Antibody substitutions against a 4Fe-4S binding protein

The target is a 4Fe-4S binding protein from the Terrabacteria group: MSASISDACITCGACVWECPNGAIVPGDPRPVVTAGRCTECYGFFGESQCVVVCPANAIDIALEPVEELAHRFSGLYPGRAPQDTWIWRRTAPAEPG

The starting antibody Fv, numbered sequentially along its heavy (H:) and light (L:) chains, with target residues left unprefixed, is: VH: QVQLVQSGAEVKKPGSSVKVSCKASGGSISLDVISWVRQAPGQGLEWMGWIIPLNGRTNYAQKFQGRVIITADESSNTAYMELNSLKSEDTAVYYCAKMNLSPYDYDDYVGNLRLDIWGQGTMVTVSS VL: DIVLTQTPLSLPVSLGDQASISCRSSQSLDYGNYPALLHWYLQKPGQSPKLLIYKVSNRASGVPDRFSGSGSGTDFTLKISRVEAEDLGVYFCSQLQPLFRTTFGAGTKLELK

Co-folded model of the target and the binder:
């Protein structure tokens, strides 16, 4: 799971609109991340946009390996070239587990 | 009910800096996005950047990156915009405006994403 | 950056006329599965802008029903069914992109003939 939303969430909905993958959907009591749709913004933006706009800092990013996120992107968008990969997470990806 | 009241007009020399304040009353700015927008005489509106006071994050328009600093002080319920290295073309009315990041309406999850409250504006004149 | 082009830049009217203002964006404002975050503001002389229409077609609180908004993609329209004196001023469209990045149209001045 690439992103998770904690109970610090104030339910403002900014992240729902912000997500380029449609991975965050409205929910009760808070928005829910759809499994398998979050690429941590790989292929769209240089950083996870939902984290930037979250006023309560309620969103945690798992920092999955880039290879898994690139594979997920390819599965979601067959034939599409990812954008901004040269600036995406210019630091080394975090090790899973 | 929420009002944004800005600091008074300023006259500045080229190369100097200006810091405009935006104080809120009738509600806290903690759960808002406070944006700064300017309007040169006879011109349109130009977005400069924003701050989320609760966490201190900012985002600036590319044109102002490196010259603008937006801050907020939650204890005084006030946001600030500082513009450095002033030029004559920076002569404008500077507005603060806000959008509320309060809990979404069940029927309209993104309806709050608009600038619904504006300050009265602060005229900044840059002349030699 | 997204450019919003408003037409006309000046719109002379008589009171009671129907008025129509266009806002055209340089690229589609559709993002994900949500309607465009395209908004309309009215700035009366000597005043700050005031929100009129948000999210294409929703009237802000206190805005009369003679104002309506429509459009999608790149083409958006604000209509006033019967212009009243209090409607005179400059109308701006604006749009919101990821990270709340904002641009404005150049404005349309609604003025008496």
């Amino acid at each position: 799971m690439s992103a998770s939303i904690s109970d610090a969430c104030i339910t403002c909905g900014a992240c729902v609109w912000e997500c380029p993958n449609g991975a965050i959907v409205p929910g009760d009591p808070r928005p829910v991340v759809t499994a398998g749709r979050c690429t941590e913004c790989y292929g769209f933006f240089g950083e996870s946009q939902c984290v930037v706009v979250c006023p309560a800092n309620a969103i945690d990013i798992a920092l999955e390996p880039v290879e898994e996120l690139a594979h997920r992107f390819s599965g979601l968008y067959p034939g599409r070239a990812p954008q901004d990969t040269w600036i995406w997470r210019r630091t080394a990806p975090a090790e899973p587990g | 009910q929420v009002q944004l009241v800005q600091s008074g007009a300023e006259v500045k020399k080229p190369g100097s800096s200006v810091k405009v304040s935006c104080k809120a009353s009738g509600g806290s700015i903690s759960l808002d996005v406070i944006s700064w927008v300017r309007q040169a005489p006879g011109q349109g509106l130009e977005w400069m950047g924003w701050i989320i006071p609760l966490n201190g994050r900012t985002n600036y328009a590319q044109k102002f990156q490196g010259r603008v600093i937006i801050t907020a002080d939650e204890s005084s319920n006030t946001a600030y915009m500082e513009l450095n290295s002033l030029k004559s073309e920076d002569t404008a009315v500077y507005y603060c405006a806000k959008m509320n990041l309060s809990p979404y309406d069940y029927d309209d999850y993104v309806g709050n994403l608009r600038l619904d409250i504006w300050g009265q504006g602060t005229m900044v004149t840059v002349s030699s | 950056d997204i450019v919003l082009t408003q037409t006309p830049l000046s719109l002379p009217v008589s009171l009671g006329d129907q008025a129509s203002i266009s806002c055209r964006s340089s690229q589609s404002l559709d993002y994900g599965n949500y309607p465009a975050l395209l908004h309309w503001y009215l700035q009366k002389p000597g005043q700050s802008p005031k929100l009129l229409i948000y999210k294409v077609s929703n009237r802000a609180s206190g805005v009369p029903d003679r104002f309506s908004g429509s459009g999608s993609g790149t083409d958006f329209t604000l209509k006033i069914s019967r212009v009243e004196a209090e409607d005179l001023g400059v109308y701006f469209c604006s749009q919101l992109q990821p990270l709340f990045r904002t641009t404005f149209g150049a404005g349309t001045k609604l003025e008496l003939k």

Every structure and binding outcome here comes from computation, not experiment.

1. What follows from H:R57->T and L:L99->R? The variant is much less likely to bind, by the model, and cannot be placed reliably. In the parent, the best design so far, H:R57 hydrogen-bonds to N57 and the V51 and C54 backbones, while L:L99 rests against Q49 and V52. Threonine may lack the necessary reach. The parent stays.

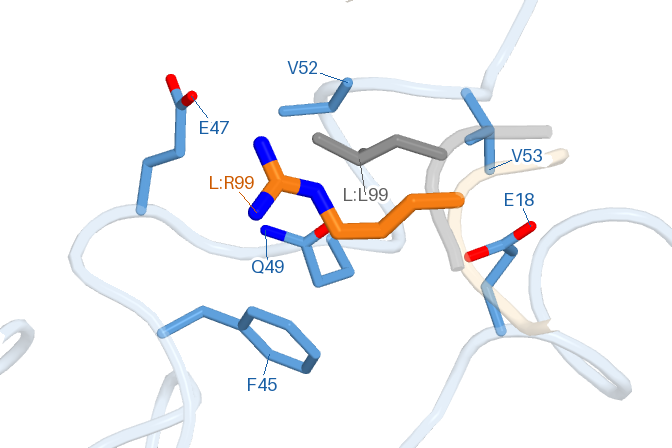
L:L99->R near E18, Q49 and V52, with the old side chain gray, the new one orange and target residues blue. Throughout, dashed lines are the polar contacts of just the one model drawn; the text goes by what most predictions agree on, which may be fewer bonds.

2. How do H:Y109->W, L:Y31->R, L:Y34->L and L:L99->Y fare? The model finds binding less likely, so the parent remains. H:W109 adds V16, L:L34 retains V16 and W17, and L:Y99 reaches F45 and E47. However, L:R31 gives up the tyrosine's E18 and P20 contacts, perhaps outweighing those gains and its new backbone bonds to W17 and C19.

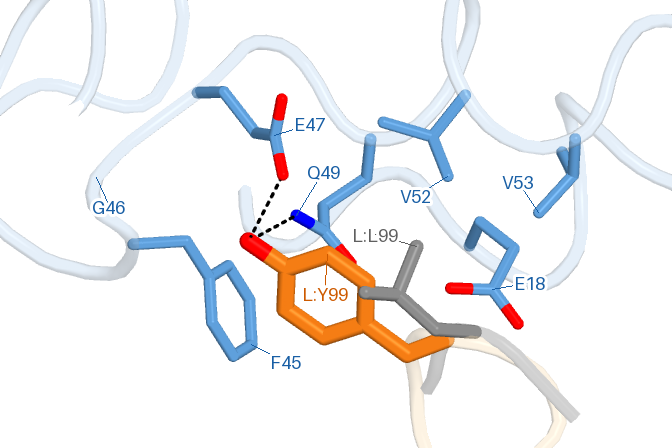
L:L99->Y beside E18, F45, E47 and Q49.

3. What about H:W50->Y, H:I52->Y, H:Y104->E and H:Y109->L? Predicted binding becomes much less likely, with no dependable placement, and the set is dropped. H:Y104 lies across T11, C12, G13, P26 and P31, a largely nonpolar patch that probably suits a ring better than a charge. Tyrosine might also crowd H:I52's place against V53 and P55.

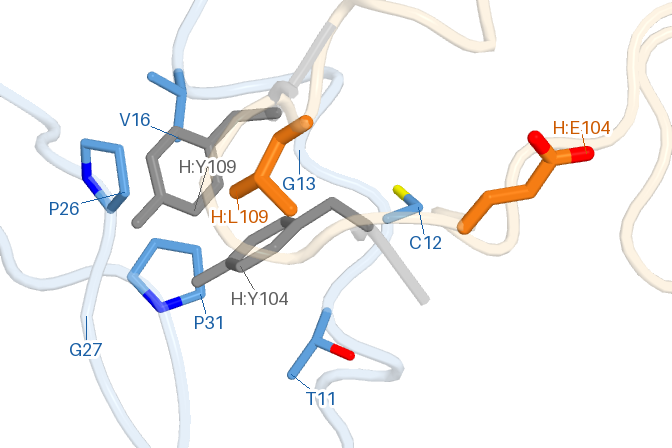
H:Y104->E and H:Y109->L near T11, G13 and P26, with the variant overlaid on the earlier pose.

4. Where do L:P98->R and L:L99->Y lead? This pair is much less likely to bind, by the model, and is discarded. The parent's CDR-L3 meets F45 through proline and Q49 and V52 through leucine. With no trustworthy pose for the variant, contacts cannot say which substitution is responsible.

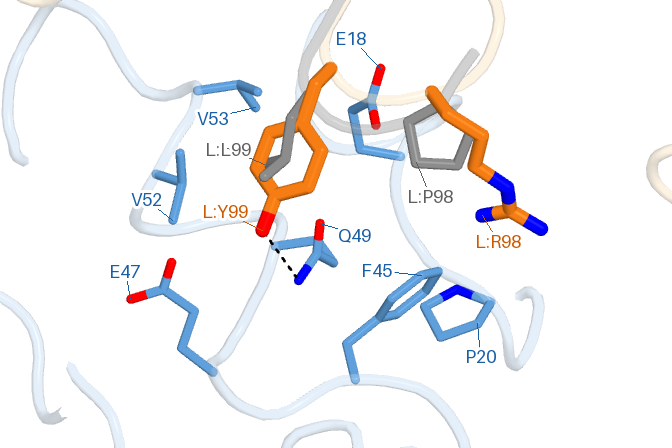
L:P98->R and L:L99->Y near E18, F45 and Q49.

5. What comes of H:N55->Y, H:R57->M, H:S102->W and L:L37->Y? The modelled chance of binding falls sharply, leaving an uncertain pose, and the parent stands. H:N55 and H:R57 both hydrogen-bond to the C54 backbone, which methionine's side chain cannot do. Larger residues at H:102, beside T11 and C12, and L:37, against W17, may also be cramped.

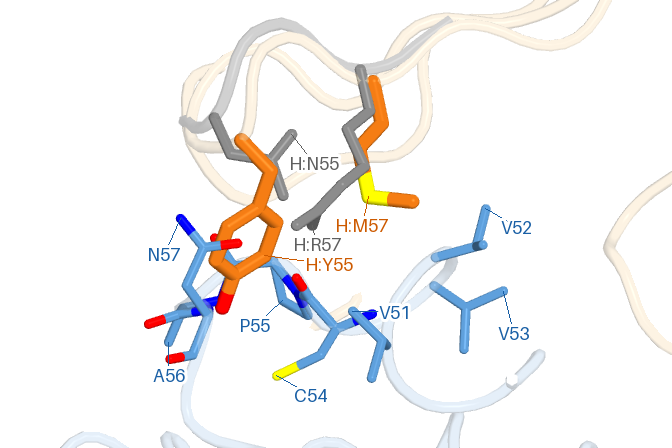
H:N55->Y and H:R57->M near V51, C54 and N57, with the variant overlaid on the earlier pose.

6. How does the design respond to H:L54->N and L:Y34->F? It is more likely to bind, by the model, and becomes the parent. In CDR-H2, asparagine replaces leucine's nonpolar contact with P55 with a hydrogen bond to its backbone. L:F34 keeps V16 and W17, suggesting the hydroxyl is dispensable. Either substitution could supply the gain.

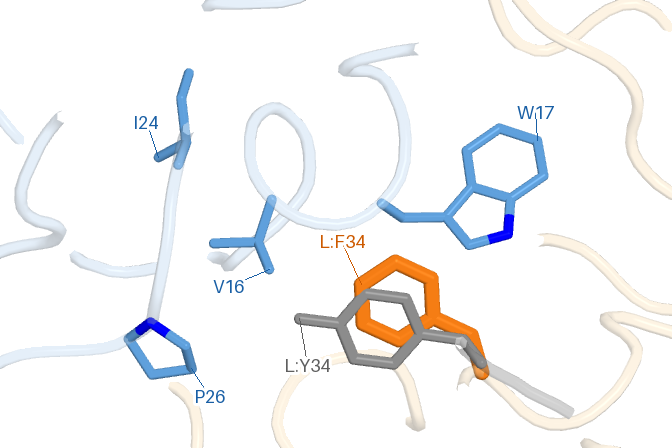
L:Y34->F beside V16 and W17.

7. What happens with H:L31->N, H:L113->F, L:P98->R and L:F100->Y? The model makes binding more likely, and all are carried forward. L:R98 leaves F45 for W17 and E18, where its charge may suit the glutamate. L:Y100 retains A14 and V53, adding a hydrogen bond to the V53 backbone. H:N31 keeps I10 and A56, and H:F113 trades W17 for C12. Elsewhere, H:R57 gains a salt bridge with E47, while H:N54 loses its P55 bond. Evidently L:R98, also present in step 4, can be accommodated in this setting.

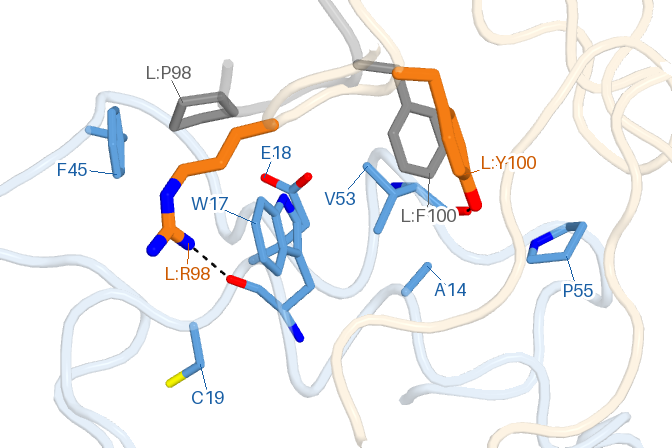
L:F100->Y and L:P98->R near A14, W17, E18 and V53.

8. What do H:S30->V, H:D105->S, L:D30->V and L:Q97->M bring? Binding is more likely, by the model, making this the parent. Where glutamine only grazes W17, L:M97 lies against it and bonds to it through the backbone; a flexible, nonpolar side chain plausibly suits tryptophan. The other positions make little or no contact, though removing aspartates might help against an acidic target.

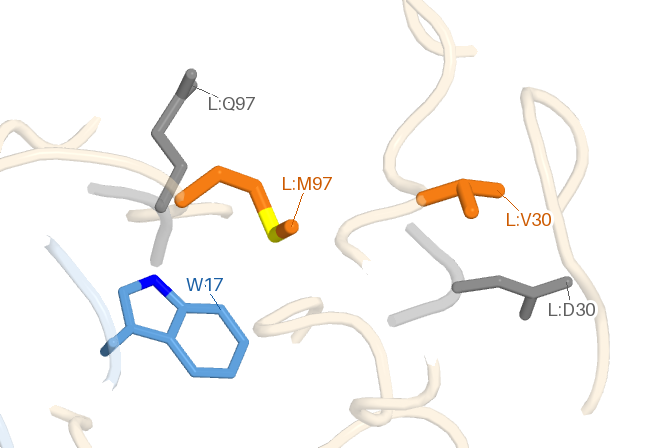
L:Q97->M and L:D30->V, shown with W17.

9. What results from H:D32->G, H:N54->S, H:L101->V and L:L99->T? The variant is much less likely to bind, by the model, and is set aside. Its pose shifts: H:V101 loses C12 and P55, H:S54 loses A56 and N57, and L:T99 leaves E18 and Q49. These shorter side chains probably underfill the interface.

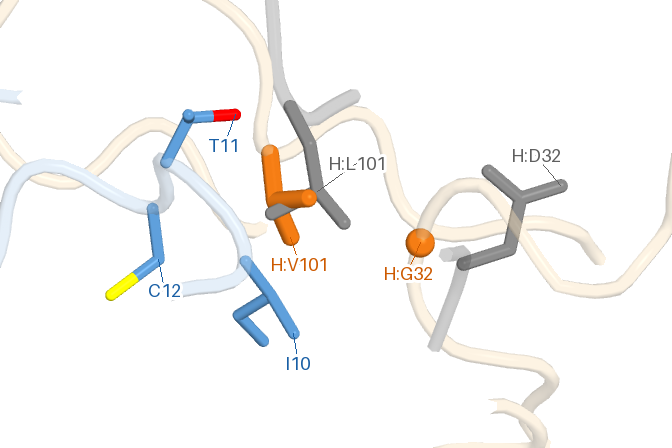
H:L101->V and H:D32->G near I10, T11 and C12, with the old binder overlaid on the new pose.

10. How do H:V30->L and L:L99->W compare with the parent? By the model, they are less likely to bind, so neither is kept. H:30 still only brushes P55. L:W99 keeps E18, hydrogen-bonds to Q49 and reaches F45, but L:R98 loses F45, suggesting that the large ring displaces its neighbor.

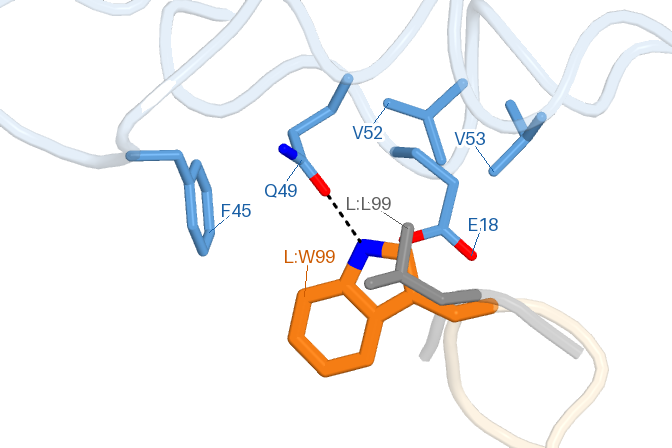
L:L99->W among E18, F45 and Q49.

11. What is the effect of H:N31->F, H:P103->R, H:F113->G and L:Y31->L? The model rates binding much less likely, and the parent is retained. Glycine abandons H:F113's contacts with A14 and W17, L:L31 cannot make tyrosine's hydrogen bond to the W17 backbone, and H:F31 loses I10. A looser hold around W17 is a plausible cause.

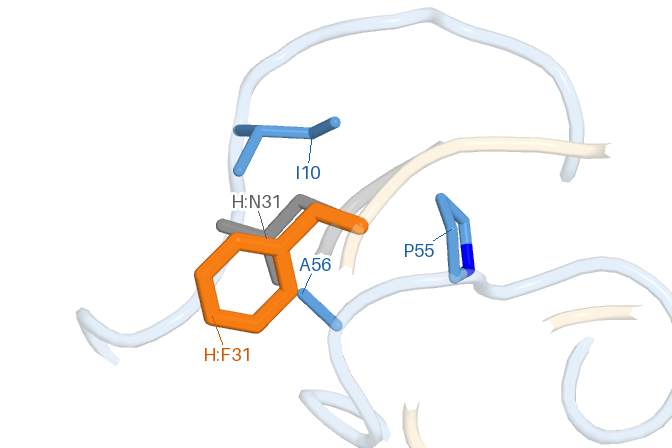
H:N31->F near I10, P55 and A56.

12. What about H:L101->F with L:L99->F? This variant is much less likely to bind, by the model, and goes no further. Both rings keep the leucines' partners, adding I10 and F45 respectively. Yet H:W50 loses V52 and H:V110 loses G13 and V16, so extra bulk may disturb the fit elsewhere.

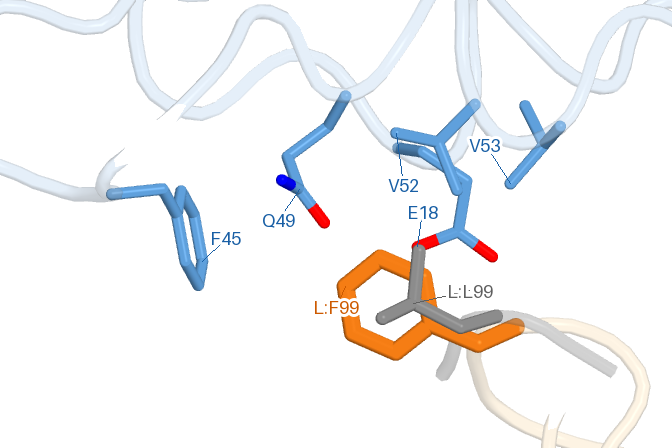
L:L99->F beside E18, F45 and Q49.

13. How do H:N31->F, H:R57->H, H:S102->I and L:P35->M turn out? Binding is predicted to be much less likely, so the parent holds. Histidine, shorter and mostly neutral, stays at V52 but forfeits arginine's salt bridges with E47 and E95. H:Y104 also loses its backbone bond to T11. Either loss could outweigh H:F31's added P55 contact.

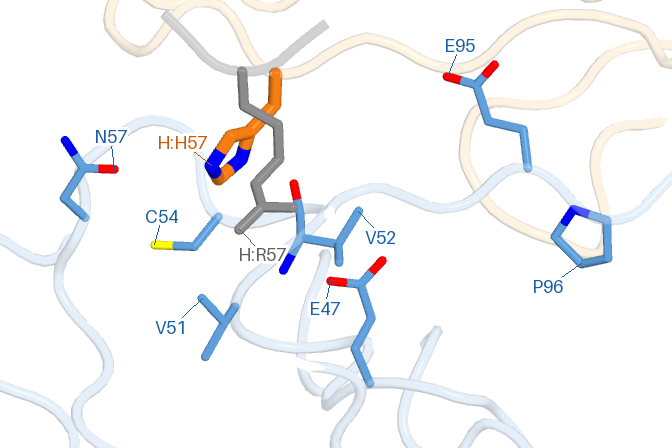
H:R57->H near E47, V52 and E95.

14. What follows from H:N31->T, H:L101->F, L:M97->G and L:Y100->F? The model considers the result much less likely to bind, and it is not adopted. Glycine nearly releases W17, L:F100 lacks the hydroxyl that bonds to V53, and H:T31 only skims I10 and A56. H:F101 adds I10, apparently without compensating.

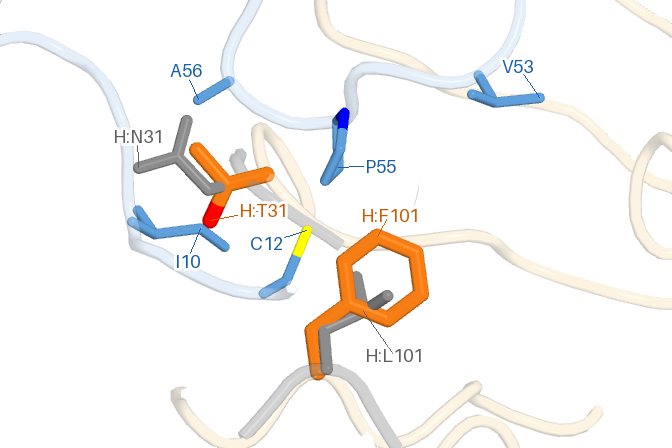
H:L101->F and H:N31->T near I10, C12, P55 and A56.

15. Where do H:N54->L, H:Y106->D, H:F113->L and L:R98->P leave the design? It is less likely to bind, by the model, and the parent stays. In the parent, L:R98 forms a salt bridge with E18, hydrogen-bonds to Q49 and touches F45; proline does none of this. H:L113 recedes from A14 and W17, and H:R57 loses its E47 bridge, so the cost is probably shared.

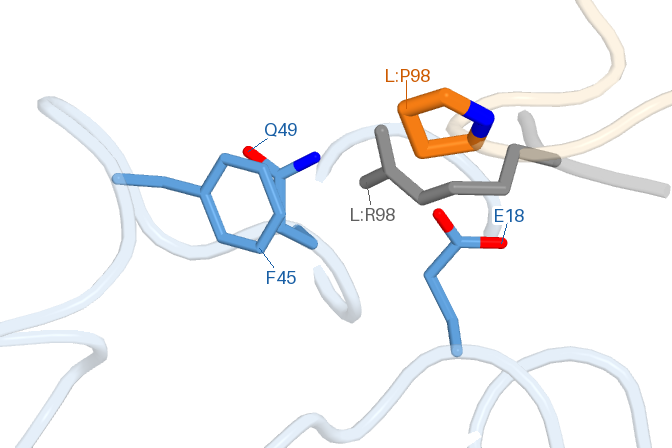
L:R98->P near E18, F45 and Q49.

16. What do H:N54->M and H:R57->G do? They leave the design much less likely to bind, by the model, and are rejected. Methionine trades N57 for I10 and P55, while glycine surrenders V52 and the bridges to E47 and E95. Losing arginine is the likelier cause, though it is not tested alone.

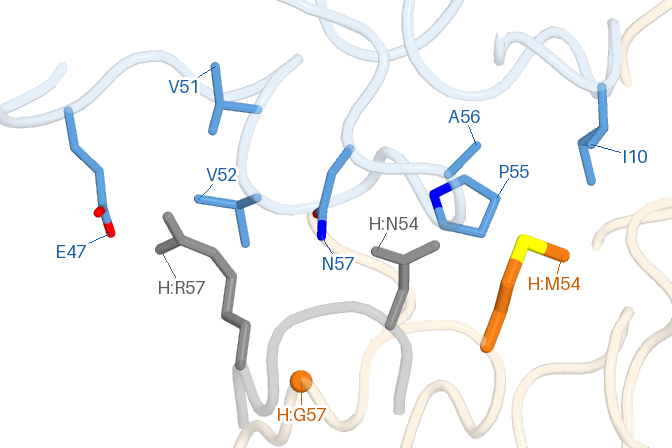
H:N54->M and H:R57->G near E47, V52, P55 and A56.

The best design is that of step 8, which includes the substitutions from steps 6 and 7. It has a confidently predicted interface and is much more likely to bind than the start, by the model: VH: QVQLVQSGAEVKKPGSSVKVSCKASGGSIVNDVISWVRQAPGQGLEWMGWIIPNNGRTNYAQKFQGRVIITADESSNTAYMELNSLKSEDTAVYYCAKMNLSPYSYDDYVGNFRLDIWGQGTMVTVSS VL: DIVLTQTPLSLPVSLGDQASISCRSSQSLVYGNFPALLHWYLQKPGQSPKLLIYKVSNRASGVPDRFSGSGSGTDFTLKISRVEAEDLGVYFCSQLMRLYRTTFGAGTKLELK

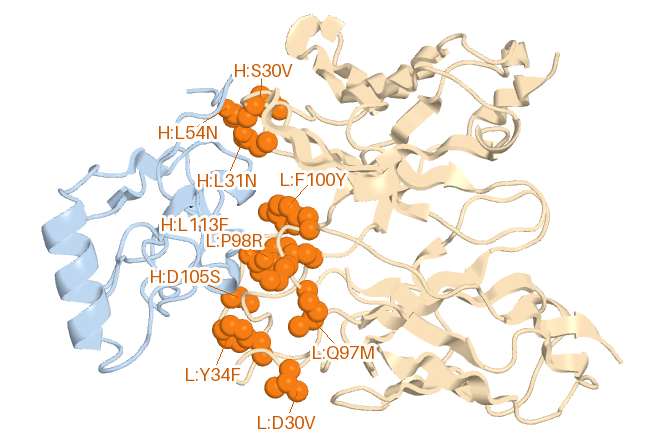
The final complex, with the target pale blue, the binder pale orange and side chains that differ from the start as orange spheres.

The predictions favor surrounding W17 with aromatic and nonpolar side chains: L:Y31, L:F34, L:L37, L:M97 and H:F113. They favor arginines facing the acidic residues, H:R57 at E47 and E95 and L:R98 at E18. Tyrosines combine ring contact with hydrogen bonds to the target's backbone, H:Y104 at G27 and L:Y100 at V53, while small, polar asparagines at H:31 and H:54 sit beside A56.

Leucine appears the right size at H:101, against C12 and P55, and at L:99, against E18 and Q49; every variant with a larger or smaller residue there does worse. The predictions also argue against removing H:R57, putting glycine beside W17, or adding bulk simply to gain contacts. Because substitutions always come in groups, each single-position preference remains an inference.